Editing a minibinder against an Azospirillum ribbon-helix-helix protein

The target is a ribbon-helix-helix domain-containing protein from Azospirillum, or possibly one domain of it: MKRRSLMINGRRVTLRMEKEIWQAVDDVARRRCMTVSDLVSEADRSRGNDSLTAAVRVGVVDYYRRLVDNLDRYGMTRAVLSKPFECRKTVSTEHTTLQ

The starting design is a minibinder of 94 residues: MSLEHLMAKRLLDNVLLYRREAAKALKRYGKGASRADKRRARRLIRQAKRLRRKIKKVGKKPRIPIDDLFALFDEVGPFMDEAEAIVNKLQAAA

Co-folded model of the target and the binder:
Amino acid sequence: MKRRSLMINGRRVTLRMEKEIWQAVDDVARRRCMTVSDLVSEADRSRGNDSLTAAVRVGVVDYYRRLVDNLDRYGMTRAVLSKPFECRKTVSTEHTTLQ
Amino acid sequence: MSLEHLMAKRLLDNVLLYRREAAKALKRYGKGASRADKRRARRLIRQAKRLRRKIKKVGKKPRIPIDDLFALFDEVGPFMDEAEAIVNKLQAAA
């Protein structure tokens, strides 16, 4: 567990989280073109009943899940152009027969 | 090319592909299609033009905030779903 002090919405807050979570927080903040304080402030404003550290952890997990989902959806995890509609009416119903 | 610029480029490729497929289906199967389905396809083709402009604008940035891409993904996903649905409906009506 590592402690970091941040200015959050005009106040000083100390958070304790795992090194790996801090690495993810730093990475997400960089990719979002914002500071870590901005990222955590956003989580603080939207957390409702969750603890601030829980909101931050869920937020970074959600970021990576959304990224992966979109990379998969748009074929960016594979260098293959999609042809989603080719031959749908005449051939595609038989492609499951193998070979 | 950064990951974010690659994502913008790939997103543009998908919008153009789905626009082309919708336009092709409308030309090939439109004669037998309902007026409502033809109007739906034309609306999607216009939407693709708007999406293309948005994606290009974001892709010109020297650094693309990932939030800009997520907003584009939220628009393009439903567009691709609708384009696939109308193409399938036009094919089935033929």

Every structure here is computed, and any effect on binding is a prediction rather than a measurement.

The site is largely helical. On the target, Arg31, Arg32, Arg66 and Arg73 supply positive charge, while Tyr63, Leu67, Leu71, Tyr74, Met76 and Phe85 offer aromatic and greasy surfaces. The binder meets them with its first and third helices and the loop leading into the third. Each variant is made from the best design so far, which we call the parent, and is compared with it.

Variant 1. We begin with Met7Tyr, Arg10Lys and Tyr18Trp, all in the binder's first helix. Met7 rests against the target's Leu67, Leu71 and Met76, Arg10 against its Met76, and Tyr18 against its Pro84 and Phe85. The variant ranks worse, and we keep the starting design. No reliable placement on the target emerges, so there are no new contacts to read. Larger rings at positions 7 and 18 may crowd the interface, but we cannot separate the three edits.

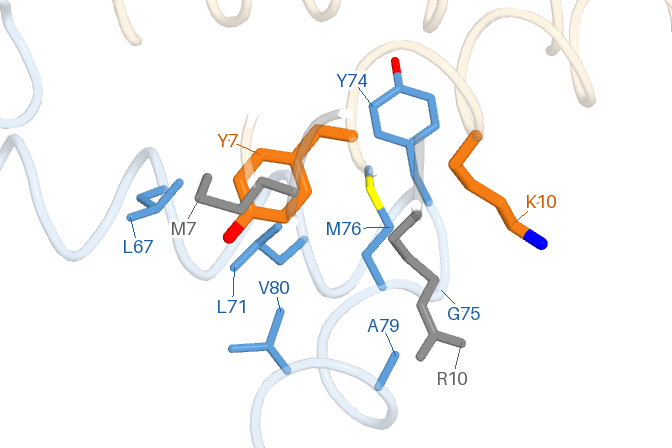
Met7Tyr and Arg10Lys near the target's Leu67, Leu71 and Met76, with old side chains in gray, new ones in orange and target residues in blue. Dashes in these pictures mark polar contacts in a single prediction; the text counts only contacts that most of the models share.

Variant 2. Phe73Ser replaces a ring in the binder's third helix that lies against the target's Asn70, Tyr74 and Met76, at a position whose backbone hydrogen-bonds to Tyr74. The calculation favors this variant, and it becomes the parent. Serine keeps the backbone bond and the packing on Tyr74, and adds a hydrogen bond to the target's Asn70. Meanwhile, the binder's Met7 trades the target's Met76 for Asn70. A small hydroxyl plausibly suits that polar amide better than a bulky ring does, and may let the helices settle differently.

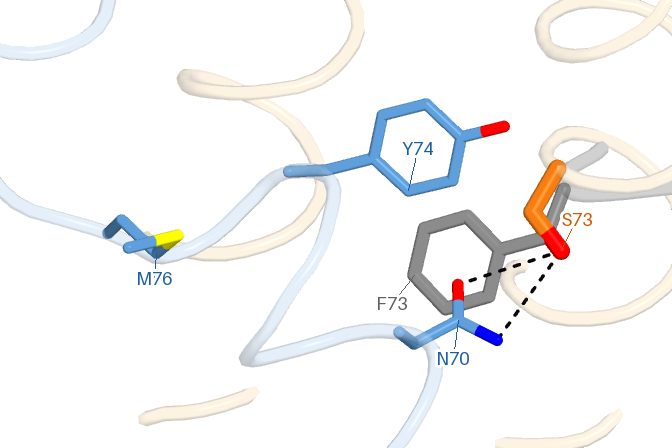
Phe73Ser beside the target's Asn70, Tyr74 and Met76.

Variant 3. Next comes Leu17Ile in the binder's first helix, where the leucine touches the target's Leu81 and Pro84. The ranking is about the same, and the parent stays. Isoleucine reaches both of the same residues, which suggests that this patch accepts a hydrophobic side chain of this size with either branching pattern.

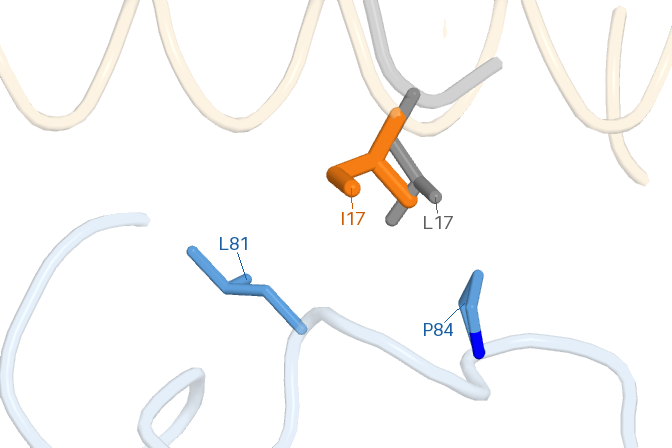
Leu17Ile next to the target's Leu81 and Pro84.

Variant 4. Met7Asp edits the binder methionine that now sits among the target's Leu67, Asn70 and Leu71. This variant ranks far worse and is dropped. The binder no longer has a dependable position in the model. Aspartate is short and charged, and setting it against two leucines would probably strip away its water while giving it no countercharge.

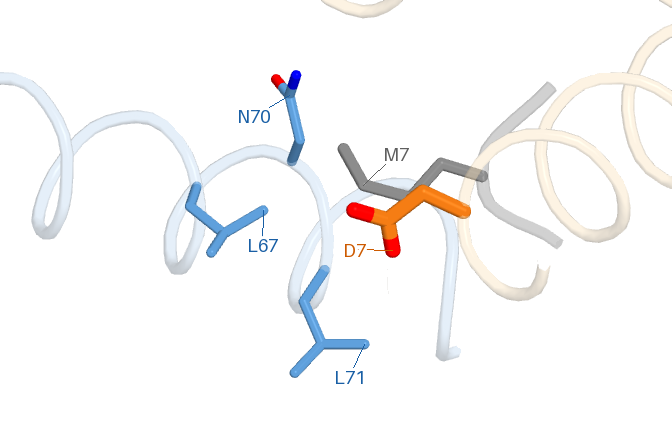
Met7Asp with the target's Leu67, Asn70 and Leu71.

Variant 5. Lys9Arg changes a lysine in the binder's first helix that lies near a like charge, the target's Arg78. The calculation shows no real preference, so we retain lysine. The new arginine has no lasting contact with the target. The charge is unchanged, and the position seems to contribute little with either residue.

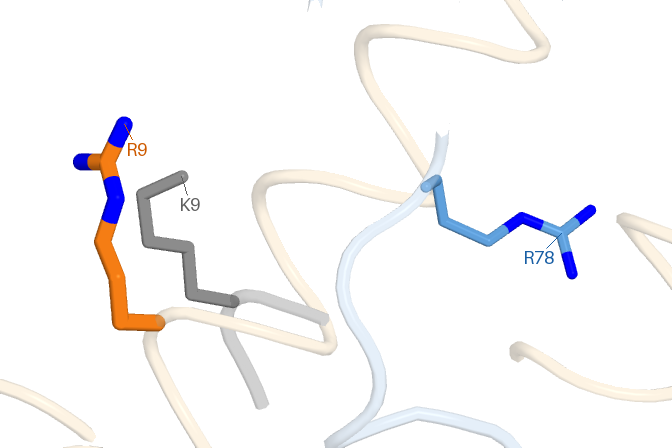
Lys9Arg and the target's Arg78.

Variant 6. Here the binder's first helix receives Leu3Val, Glu4Tyr and Asn14Phe. Leu3 only grazes the target's Arg31, Leu67 and Leu71, Glu4 forms a salt bridge with its Arg31, and Asn14 brushes its Tyr74 and Leu81. The combination is strongly disfavored by the calculation, and none of it is kept. The predicted arrangement is too uncertain to yield contacts. Tyrosine cannot replace the charge of Glu4, which is one plausible cause, though either of the other edits could also be responsible.

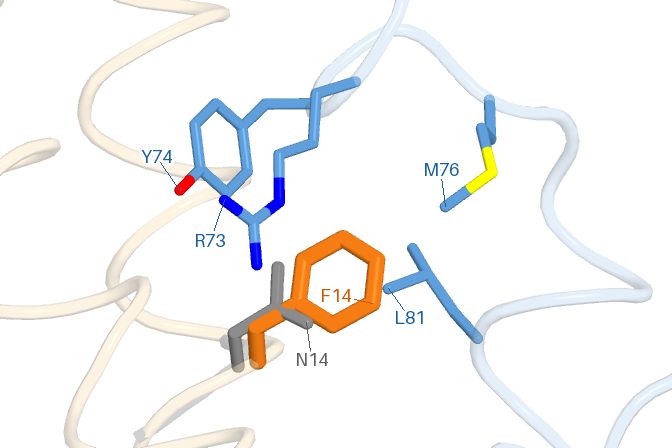
Asn14Phe near the target's Arg73, Tyr74, Met76 and Leu81.

Variant 7. Glu4Arg, Glu84Asn and Val87Leu reach both ends of the interface. The binder's Glu4 pairs with the target's Arg31, while its Glu84 and Val87, in the third helix, lean on the target's Phe85. The result ranks far worse, leaving the parent in place. Again the complex cannot be modelled with confidence. Arginine at position 4 would turn attraction to Arg31 into repulsion, but that remains a suspicion when three residues change together.

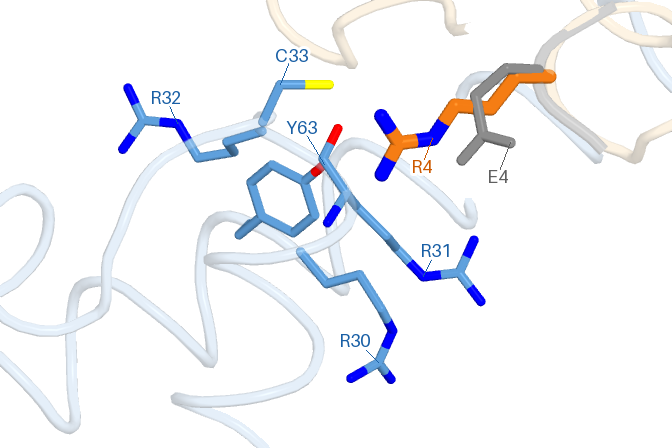
Glu4Arg, with the variant laid onto the parent's pose, near the target's Arg30, Arg31, Arg32 and Tyr63.

Variant 8. Now we take Leu6Phe and Asp13Ala in the binder's first helix, with Arg28Pro in a loop. Asp13 touches the target's Leu81, whereas Leu6 and Arg28 have no regular partner on the target. This variant ranks better, and all three edits go forward. Phe6 lightly touches the target's Leu71 and Gly75, while Ala13 and Pro28 make no consistent contact. The binder's Arg10 also gains a hydrogen bond to the backbone of the target's Tyr74. That bond may help, as might alanine's preference for helices or proline's stiffening of a loop, but no single edit can take the credit.

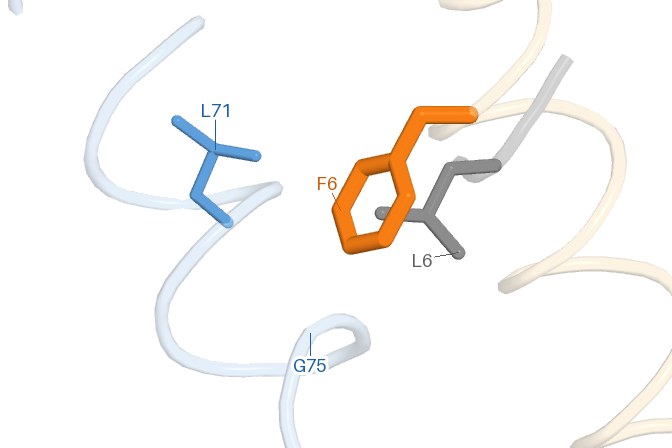
Leu6Phe beside the target's Leu71 and Gly75.

Variant 9. Asp67Glu lengthens an acid in the binder's third helix by one carbon. The aspartate lies against the target's Arg32 and forms a salt bridge with it. The variant ranks far worse, so aspartate stays. Yet glutamate keeps both interactions and adds a hydrogen bond to the target's Tyr63. The contacts do not explain this result, and they remind us that an extra bond need not improve a design.

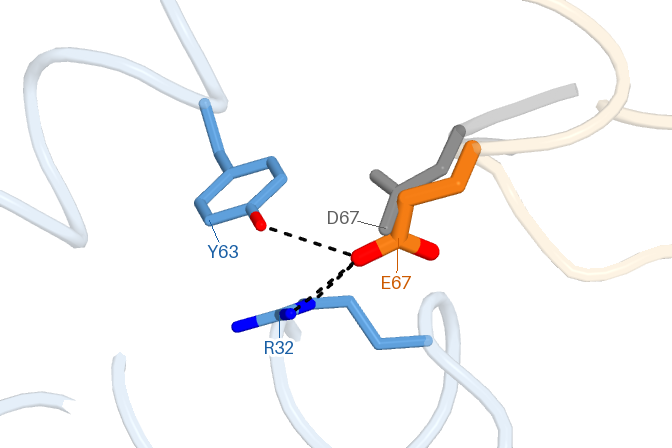
Asp67Glu with the target's Arg32 and Tyr63.

Variant 10. Phe70Leu acts on the binder's third helix, where the ring nestles among the target's Tyr63, Arg66, Leu67 and Asn70. The calculation strongly disfavors it, and we set it aside. Leucine reaches only Arg66, and the salt bridge from the binder's Asp74 to that arginine disappears. Leucine is hydrophobic too, but it probably lacks the broad, flat face needed to span this surface and support the nearby charge pair.

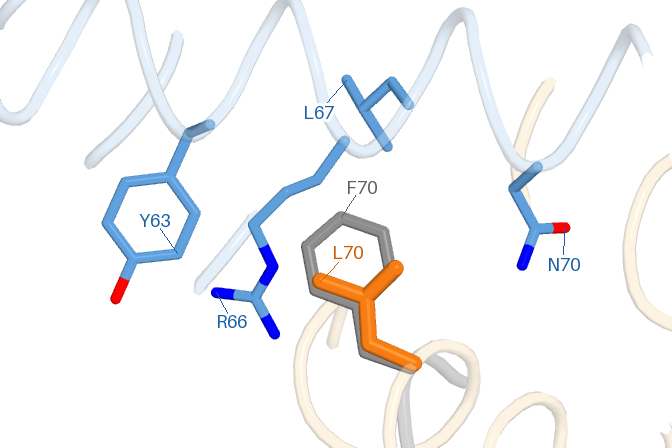
Phe70Leu among the target's Tyr63, Arg66, Leu67 and Asn70.

Variant 11. Phe70Trp puts a larger ring at the same binder position, against the same target residues. It ranks worse, and the parent keeps phenylalanine. Tryptophan holds on to the target's Tyr63, Arg66 and Asn70 but misses Leu67, and the binder's Asp67 stops packing against the target's Arg32. Taken with the leucine result, this suggests that an aromatic face helps here, but that its size and shape must also fit.

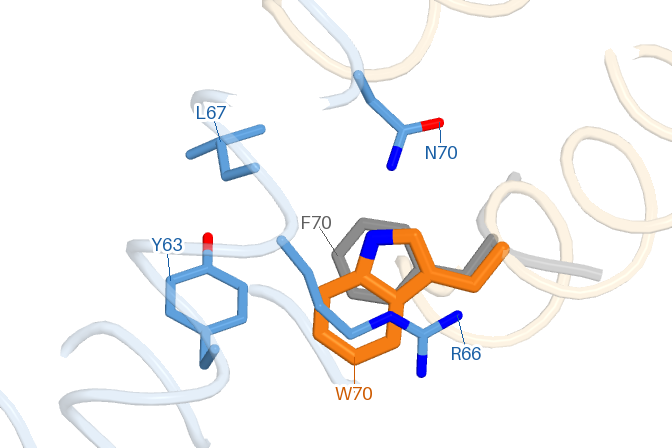
Phe70Trp among the target's Tyr63, Arg66, Leu67 and Asn70.

Variant 12. Ile66Gly removes a side chain at the start of the binder's third helix. The isoleucine contacts the target's Arg31, Arg32 and Tyr63, and its backbone hydrogen-bonds to the backbone of Arg31. This variant is favored by the calculation and takes over as parent. Glycine retains only the backbone bond. Elsewhere, the binder's Met7 exchanges the target's Leu67 for Tyr74, and the binder's Asp67 loses its packing on the target's Arg32. Those losses do not account for a better ranking, though glycine may relieve crowding or let the backbone bond form with less strain.

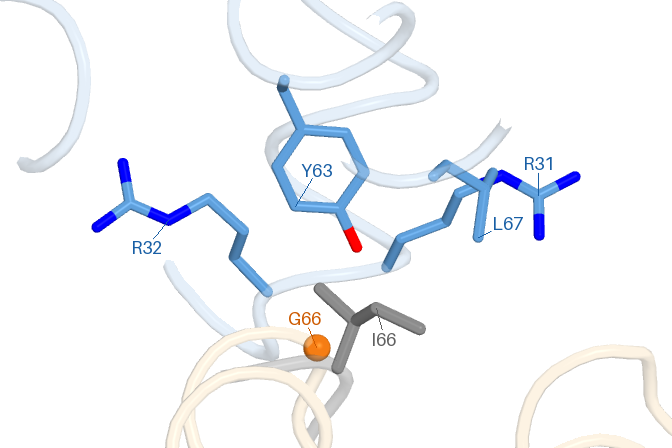
Ile66Gly near the target's Arg31, Arg32, Tyr63 and Leu67.

Variant 13. Glu4Val changes, on its own, the binder glutamate that forms a salt bridge with the target's Arg31. The variant ranks worse and is not kept. Valine finds no stable partner, and the binder's Arg63 loses its hydrogen bond to the backbone of the target's Arg30. The acid probably helps anchor this end of the interface, a reading consistent with variants 6 and 7, which also remove it.

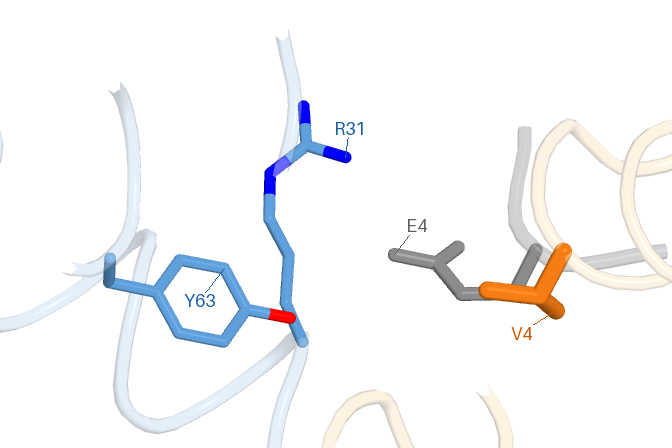
Glu4Val near the target's Arg31 and Tyr63.

Variant 14. Glu84Arg reverses a charge in the binder's third helix, where the glutamate touches the target's Phe85 and pairs with its Arg88. The variant ranks level with the parent, which we retain. Arginine gives up the salt bridge, stays against Phe85 and hydrogen-bonds to the backbone of the target's Pro84. Either the new bond compensates, or the salt bridge contributes little.

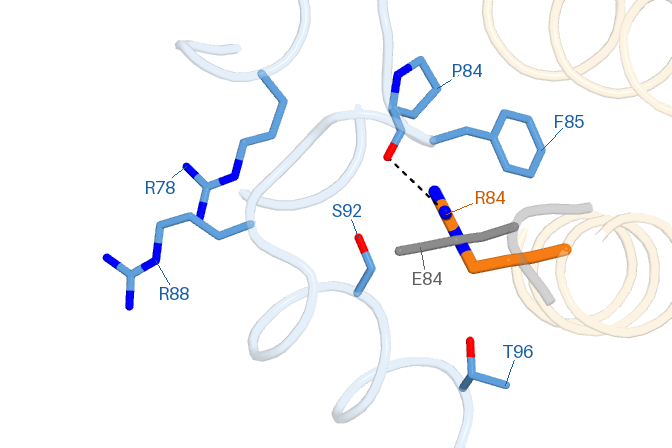
Glu84Arg near the target's Pro84, Phe85 and Arg88.

Variant 15. Asp67Val returns to the binder aspartate that pairs with the target's Arg32. The calculation disfavors this edit, and the parent is unchanged. Valine touches Arg32 but cannot form a salt bridge. Losing the charge likely costs something, although glutamate keeps it and also ranks worse, so the position appears to need aspartate's short reach as well.

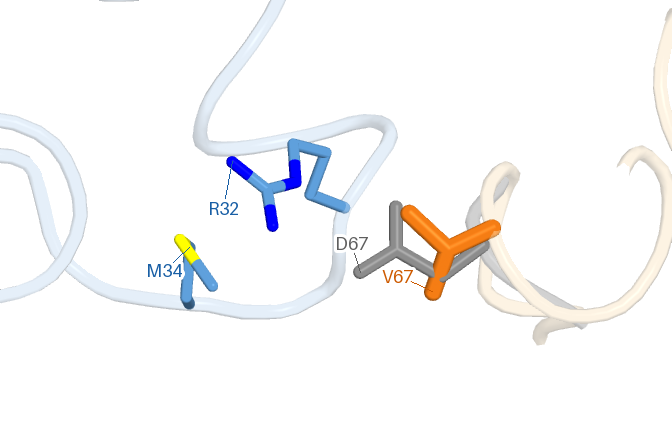
Asp67Val beside the target's Arg32 and Met34.

Variant 16. Glu84Leu puts a hydrophobic residue in place of the binder glutamate that meets the target's Phe85 and Arg88. The ranking is essentially unchanged, and glutamate stays. Leucine lies against the target's Pro84 and Phe85. The binder's Asn14 picks up the target's Tyr74 and Leu81, and its Leu17 also reaches Leu81, while its Met7 loses Tyr74. Glutamate, arginine and leucine all touch Phe85 and rank alike, so that contact may matter more than charge here.

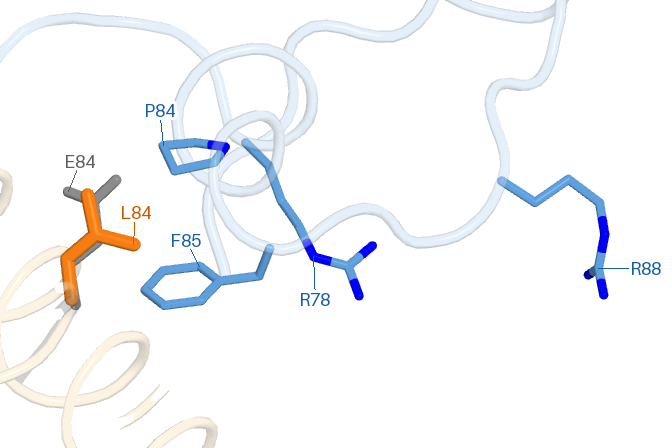
Glu84Leu near the target's Pro84, Phe85 and Arg88.

The best design overall is variant 12, which carries Leu6Phe, Asp13Ala, Arg28Pro, Ile66Gly and Phe73Ser. It ranks far better than the starting design, and its interface is predicted with confidence. Its sequence is: MSLEHFMAKRLLANVLLYRREAAKALKPYGKGASRADKRRARRLIRQAKRLRRKIKKVGKKPRIPGDDLFALSDEVGPFMDEAEAIVNKLQAAA

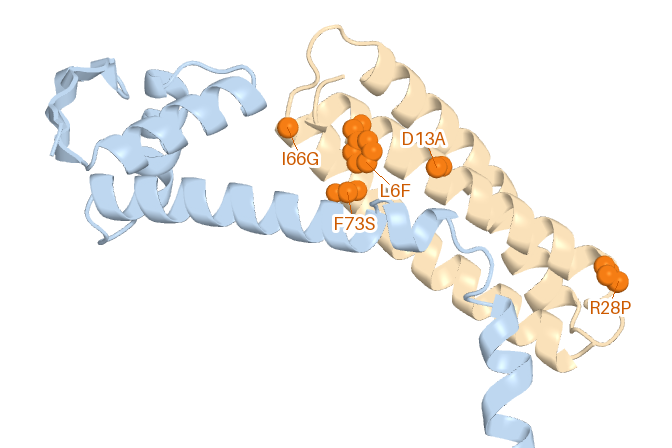
The whole final complex, with the target in pale blue, the binder in pale orange and the side chains that differ from the start as orange spheres.

So what does this target want? The predictions favor a hydrophobic core bordered by acids. On the binder, that means phenylalanine at position 70, against the target's Tyr63, Arg66 and Leu67, and methionine at position 7, near the target's Leu71 and Tyr74. It also means glutamate at position 4 for the target's Arg31, and specifically aspartate at position 67 for its Arg32. The binder's Asp74 and Asp81 pair with the target's Arg66 and Arg73, although no variant tests them.

The predictions also favor small residues at two binder positions: glycine at 66, whose backbone bonds to the target's Arg31, and serine at 73, which bonds to the target's Asn70 and Tyr74. That tyrosine is a hub in the model, also met by the binder's Arg10, Leu11, Asn14, Val76, Gly77 and Met80. Phe6, Ala13 and Pro28 in the binder are supported only as a group, and its positions 9, 17 and 84 tolerate the single edits tried.

By these predictions, the things to avoid in the binder are an acid at position 7, loss of the acid at 4, a longer or uncharged residue at 67, and a smaller or larger replacement for phenylalanine at 70.